An antibody against an arginine-rich helical face

How does an antibody hold a surface that mixes positive charge, negative charge and exposed hydrocarbon? That is the problem posed by this STAS/SEC14 domain-containing protein from Hymenobacter, where arginines lie near acidic and aliphatic side chains. Burying a charge costs it its water, so each needs a suitable partner.

The target: MLLNVNTDPKDNSTCTLLYNEDEQWLTTVWKGYVDPLEAREGAEAYLLYAVQQPCALLLNDNSGLRGPWFDSLDWLNDVWAPQARRMGLRYVAHIIQADRHDDTISSHPLQQLPFELQIFREVEEAKQWLRQCRRQTT

The starting antibody Fv: VH: EVKLLESGGGLVQPGGSQKLSCAASGFTFSDYIMSWVRQAPGKGLEWIGEIFPDDGSTNYTPSLKDKFIISRDNAKNTLYLQMSKVRSEDTALYYCARTNGLELLYWGQGTTLTVSS VL: DIVMTQAAFSNPVTLGTSASISCRSSKSLTRLNKIDLLYWYLQKPGQSPQLLIYQNSILASGVPDRFSSSGSGTDFTLRISRVEAEDVGVYYCAQGLRDPLTFGGGTKLEIK

Every structure and every effect on binding here is computed, with nothing measured. Positions are numbered sequentially along each chain, and residues without a VH or VL label are the target's.

At the outset, VH faces the basic patch of R85, R86 and R90, while VL reaches across E44, D78, V79 and Q83. Each round is compared with the parent sequence, the best design so far.

Round 1. What happens with D to A at position 54 of VH, together with R to F at position 98 of VL?

Prediction: a large loss. In the parent, VH D54 in CDR-H2 forms salt bridges with R85 and R90, and VL R98 in CDR-L3 pairs with D78 and rests on V79. Neither replacement can form a salt bridge, and the variant cannot be placed reliably. Either swap could be responsible, and neither is kept.

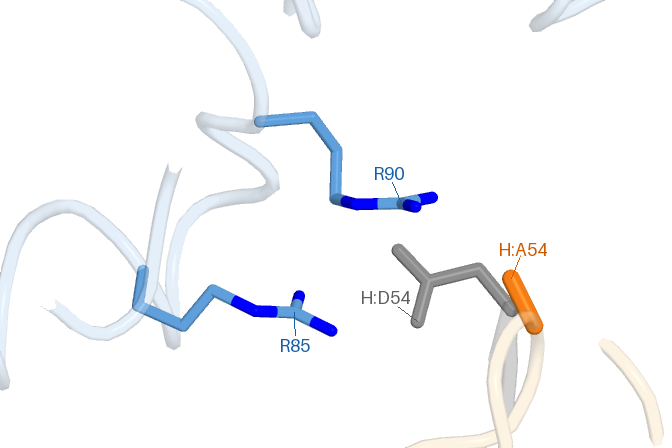
D to A at VH 54 near R85 and R90, overlaid on the parent's pose, with the old side chain gray, the new one orange and target residues blue. In every panel, a dashed line is a polar contact in that particular model; only those that persist from model to model count as bonds in the text.

Round 2. What about L to M at position 37 and R to M at position 98, both in VL?

Prediction: a gain, and this becomes the parent sequence. VL M98 gives up the salt bridge to D78 but lies against D78 and V79, so a flexible, uncharged chain appears sufficient here. Position 37, in CDR-L1, only grazes Q83 before and after. Meanwhile VL R31 gains a salt bridge to E44 and contact with L47. The credit cannot be divided between the swaps.

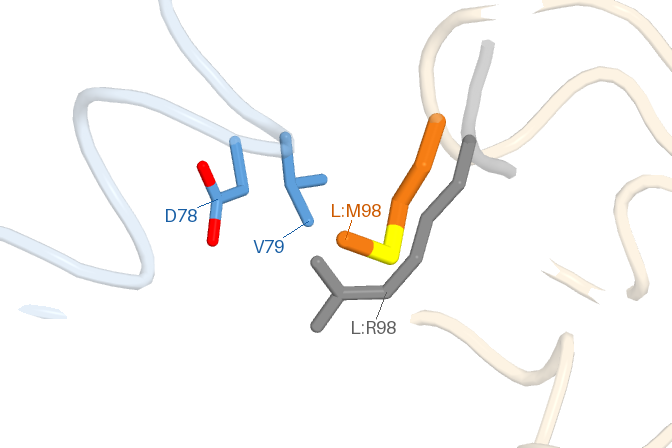
R to M at VL 98, beside D78 and V79.

Round 3. Suppose we make D to R at position 54 of VH?

Prediction: the variant ranks far lower. The antibody adopts a different pose, in which VH R54 pairs with E44 and touches L47. An arginine facing R85 and R90 would probably be repelled where aspartate was attracted, and the new salt bridge does not make up for the old arrangement.

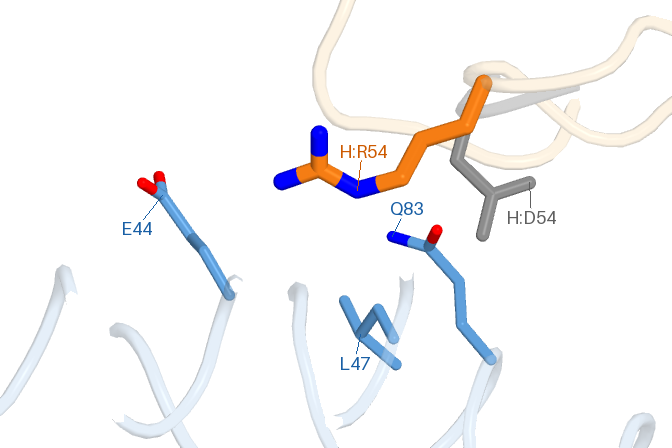
D to R at VH 54, with E44, L47 and Q83, the parent overlaid on the variant's pose.

Round 4. How does F to H at position 52 of VH fare?

Prediction: it is expected to reduce affinity sharply. VH F52, in CDR-H2, lies against R85 and R86, and with histidine no dependable pose emerges. A phenyl ring suits both the hydrocarbon stem and the flat, charged tip of arginine. The smaller, more polar imidazole probably serves them less well.

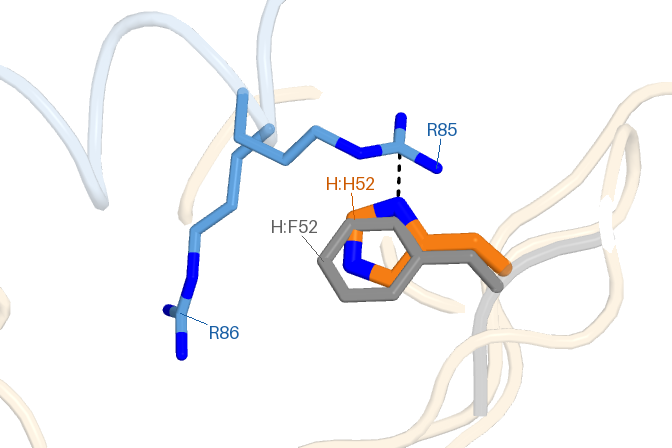
F to H at VH 52, beside R85 and R86.

Round 5. What follows from G to R at position 96 and L to Q at position 97, both in VL?

Prediction: a large loss, with no convincing complex. In CDR-L3, VL G96 just brushes Q83, while VL L97 covers V79 and hydrogen-bonds to Q83 through its backbone. Glutamine makes a hydrophobic contact polar, and arginine adds bulk and positive charge near R86. Either could do the damage.

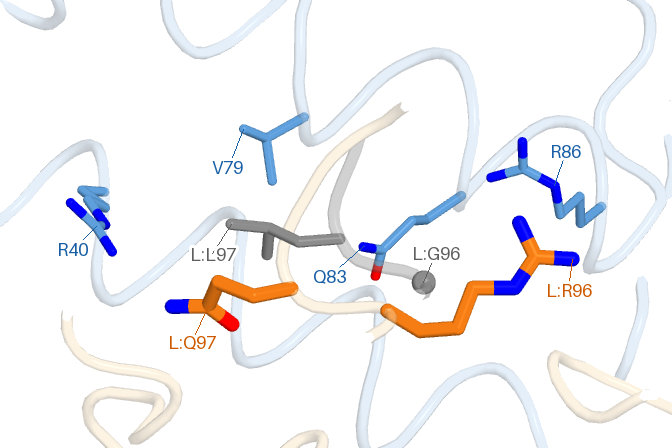
G to R at VL 96 and L to Q at VL 97, with R40, V79, Q83 and R86.

Round 6. And if G to R at position 96 of VL comes with I to T at position 33 of VH?

Prediction: this pair is expected to weaken binding severely, and its placement is uncertain. VH I33, in CDR-H1, presses against R86, and threonine offers less hydrocarbon for that. VL R96 now appears in both of these losing pairs, which makes it suspect, though it has not been tried alone.

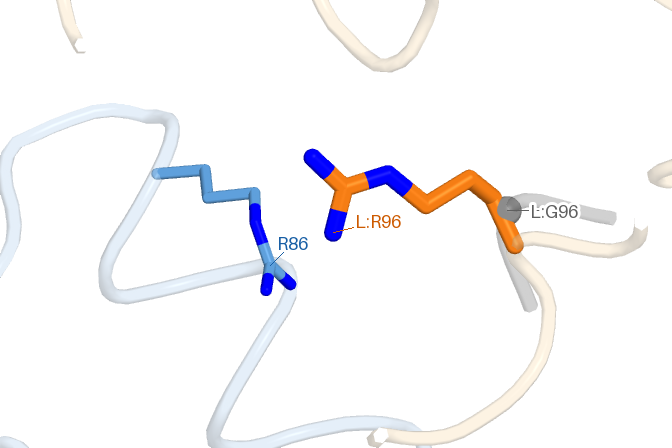
G to R at VL 96, near R86.

Round 7. What does L to M at position 97 of VL do by itself?

Prediction: it ranks far below the parent. The model no longer settles on a pose, although methionine is hydrophobic and close to leucine in size. Perhaps leucine's branched shape fits V79 while holding the backbone in place for Q83.

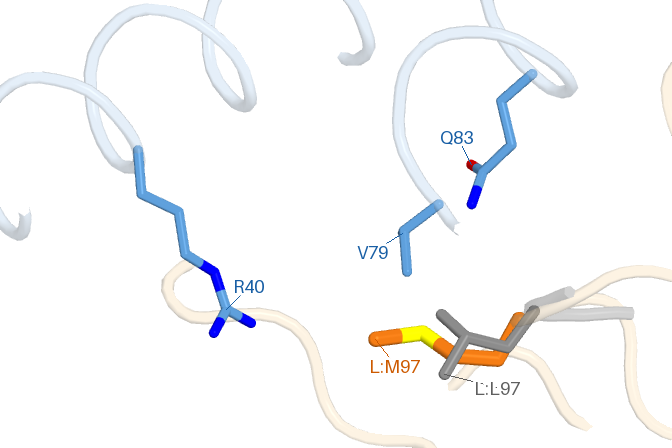
L to M at VL 97, among R40, V79 and Q83.

Round 8. Where does L to W at position 97 of VL lead?

Prediction: another large loss, again without a trustworthy pose. Tryptophan offers more hydrophobic surface, but its rigid rings may not fit where leucine meets V79. Together with methionine, it suggests that shape matters here beyond hydrophobicity.

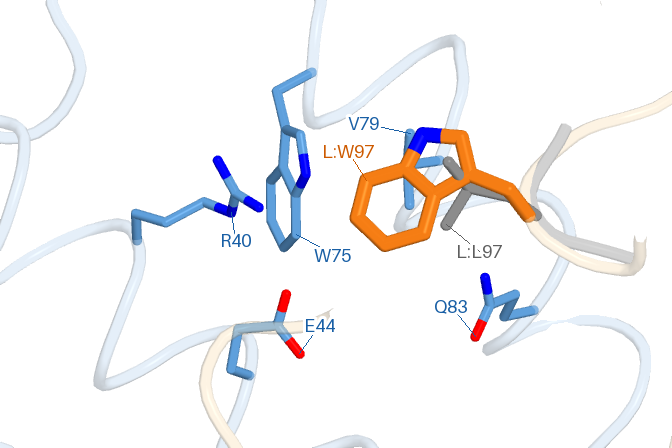
L to W at VL 97, overlaid on the parent's pose, with R40, E44, W75, V79 and Q83.

Round 9. What of I to P at position 33 of VH, with D to K at position 99 of VL?

Prediction: affinity is expected to fall steeply, and the binding mode is unresolved. Both original residues meet R86: VH I33 through close contact, and VL D99, which also touches P82, through a salt bridge. Lysine puts like charges together, and proline may distort CDR-H1, but their effects cannot be separated.

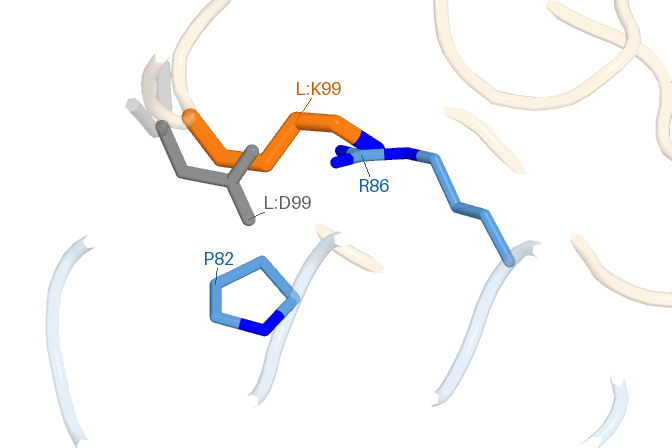
D to K at VL 99, overlaid on the parent's pose, near P82 and R86.

Round 10. How does R to L at position 31 of VL compare?

Prediction: essentially no change, and the parent stays. VL R31, in CDR-L1, has a salt bridge to E44, a hydrogen bond to Q83 and contact with L47. Leucine merely rests against E44. However, VL N33 gains a backbone hydrogen bond to E44, which may offset what is lost.

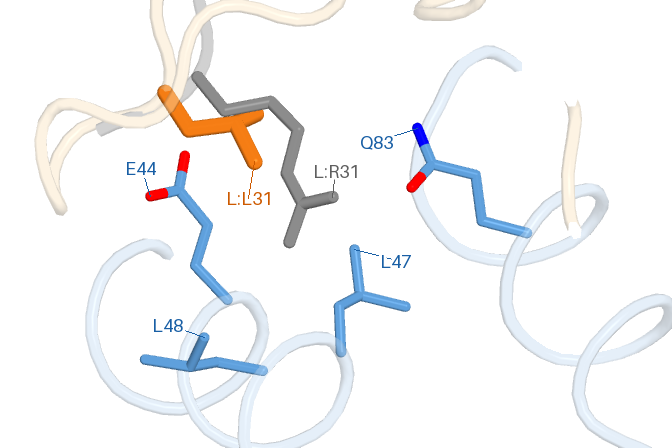
R to L at VL 31, with E44, L47, L48 and Q83.

Round 11. What comes of S to D at position 57 of VH?

Prediction: a loss. VH S57, in CDR-H2, hydrogen-bonds to R85. Aspartate might seem a natural partner for that arginine, yet it loses the contact and only skims P114. A small hydroxyl may simply fit this spot better, so nearby positive charge does not guarantee that an acid will help.

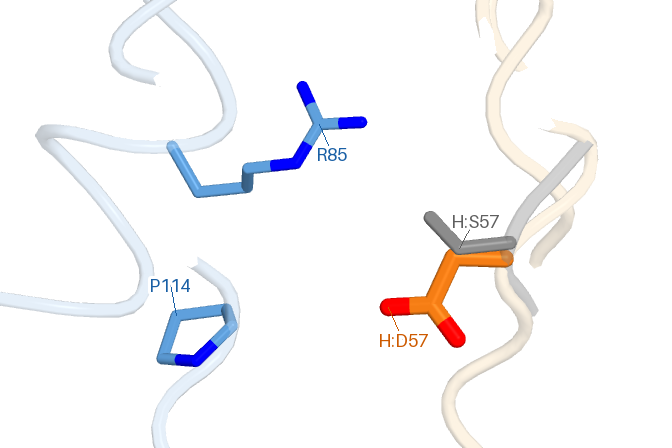
S to D at VH 57, with R85 and P114.

Round 12. What if we combine N to D at position 100 of VH with N to P at position 33 of VL?

Prediction: the pair ranks higher and becomes the parent sequence. VH position 100, in CDR-H3, has no persistent target contact either way, and VL P33 lacks even the asparagine's faint touch on L48. The contacts do not explain the gain. Proline might stiffen CDR-L1, or the added acid might suit the basic patch from a distance.

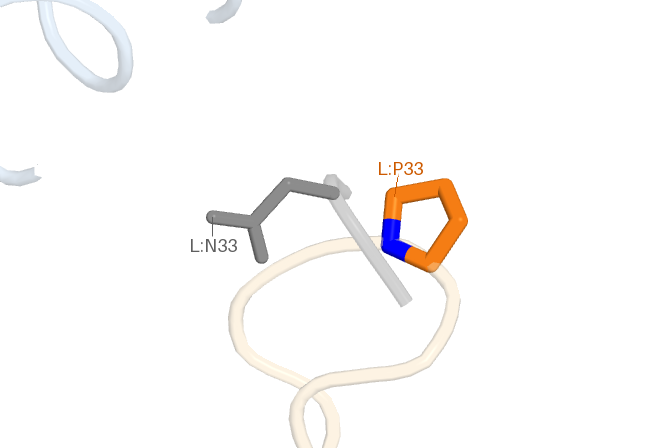
N to P at VL 33, the parent overlaid on the variant's pose, with no target residue near enough to draw.

Round 13. How about S to W at position 57 and L to Q at position 102, both in VH?

Prediction: these swaps are expected to weaken binding greatly. VH W57 trades the hydrogen bond to R85 for contact with P114. In CDR-H3, VH L102 lies against Q83 and R86; glutamine stays against R86 and hydrogen-bonds to Q83, while VH G101 gains a backbone hydrogen bond to R86. New hydrogen bonds need not pay, since polar groups must shed water to form them, though either swap may cause this loss.

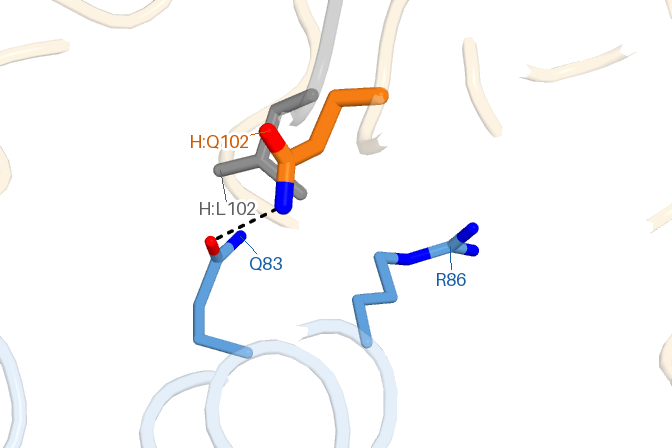
L to Q at VH 102, beside Q83 and R86.

Round 14. What is the effect of L to A at position 32 of VL?

Prediction: a gain, carried forward into the parent sequence. Alanine keeps leucine's contact with E44, and VL I35 now reaches L48. Trimming a bulky side chain beside a glutamate may let CDR-L1 settle closer, bringing hydrocarbon against hydrocarbon farther along the loop.

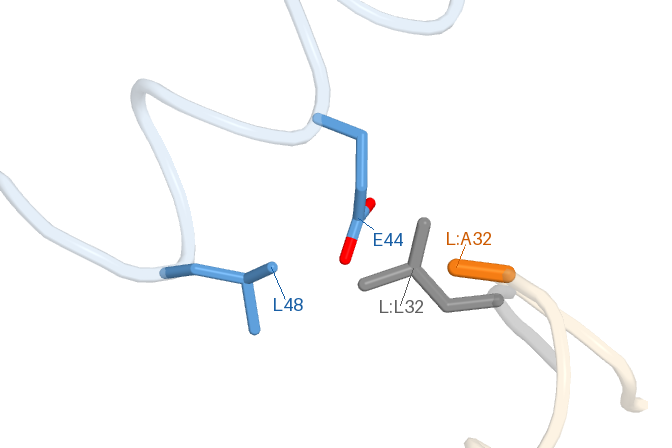
L to A at VL 32, with E44 and L48.

Round 15. What happens with L to N at position 97 and D to E at position 99, both in VL?

Prediction: the variant ranks much lower and cannot be positioned with confidence. Asparagine is a polar substitute for the leucine on V79. Glutamate keeps the charge that pairs with R86 but lengthens its reach. Since changing VL L97 alone has already proved costly, this says little about glutamate.

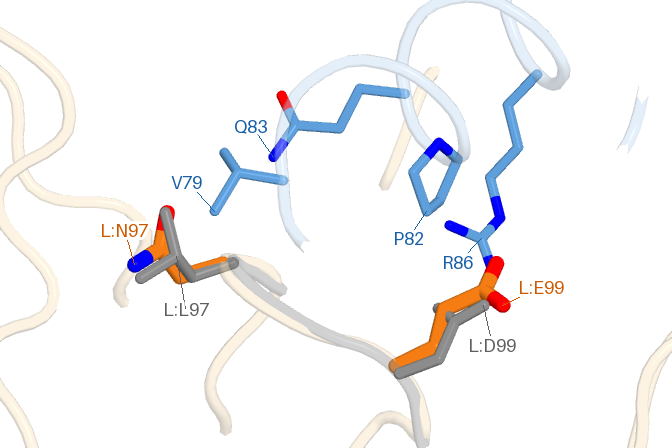
L to N at VL 97 and D to E at VL 99, overlaid on the parent's pose, with V79, P82, Q83 and R86.

Round 16. What does R to L at position 31 of VL do in the present parent?

Prediction: this time, a loss. VL R31 now touches V79 as well as E44 and L47. Leucine lies against L47 and Q83 but forfeits the E44 salt bridge and Q83 hydrogen bond. Neighbors shift too: VL A32 reaches L48, VL P33 meets E44, VH L102 exchanges Q83 for M87, and VH D55 loses close contact with R90. Proline has no backbone NH, so the hydrogen bond that may have compensated in round 10 is probably unavailable. The swap is not kept.

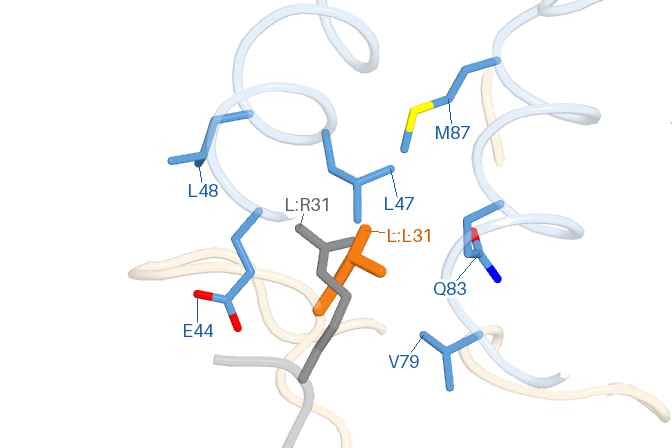
R to L at VL 31, with E44, L47, L48, V79, Q83 and M87.

Round 17. What about I to V at position 33 of VH, with L to H at position 97 of VL?

Prediction: a large loss, with no well-defined pose. Valine shortens the side chain that supports R86, and histidine brings a polar ring to V79. The latter fits the pattern at VL 97, so valine's own effect remains unknown.

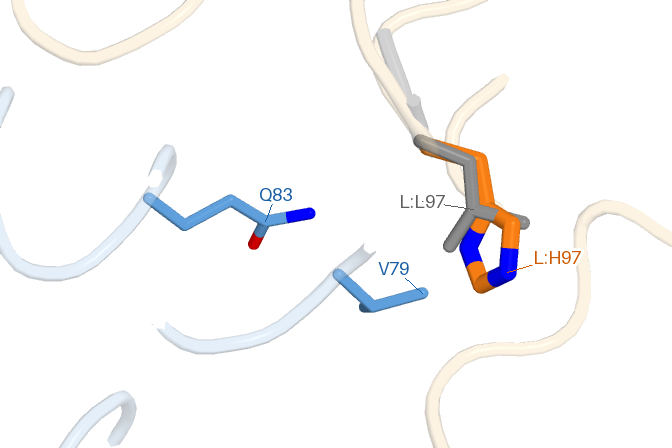
L to H at VL 97, overlaid on the parent's pose, near V79 and Q83.

The best design is the one from round 14, which ranks far above the start and has a confidently predicted interface. It carries N to D at position 100 of VH and, in VL, L to A at position 32, N to P at position 33, and L to M at positions 37 and 98.

Its sequence: VH: EVKLLESGGGLVQPGGSQKLSCAASGFTFSDYIMSWVRQAPGKGLEWIGEIFPDDGSTNYTPSLKDKFIISRDNAKNTLYLQMSKVRSEDTALYYCARTDGLELLYWGQGTTLTVSS VL: DIVMTQAAFSNPVTLGTSASISCRSSKSLTRAPKIDMLYWYLQKPGQSPQLLIYQNSILASGVPDRFSSSGSGTDFTLRISRVEAEDVGVYYCAQGLMDPLTFGGGTKLEIK

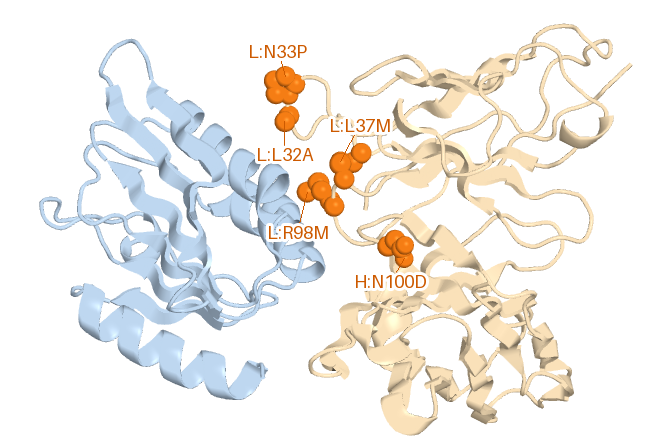
The final complex, with the target pale blue, the binder pale orange and side chains that differ from the start as orange spheres.

So what does this target want? At the basic patch, the predictions favor acids with nonpolar support: VH D54 and D55 for R85 and R90, VH E50 and VL D99 for R86, the ring of VH F52 against R85 and R86, and VH I33 and L102 beside R86. Of these, only VH 52 and 54 are tested singly.

Across the rest of the site, they favor leucine at VL 97 and an uncharged methionine at VL 98 over V79. In the final CDR-L1, they favor arginine at VL 31 for E44 and Q83, and a small residue at VL 32, with VL I35 reaching L48. They disfavor positive charge facing the arginines, histidine at VH 52, aspartate in place of VH S57, and every tested replacement of VL L97, even a hydrophobic one.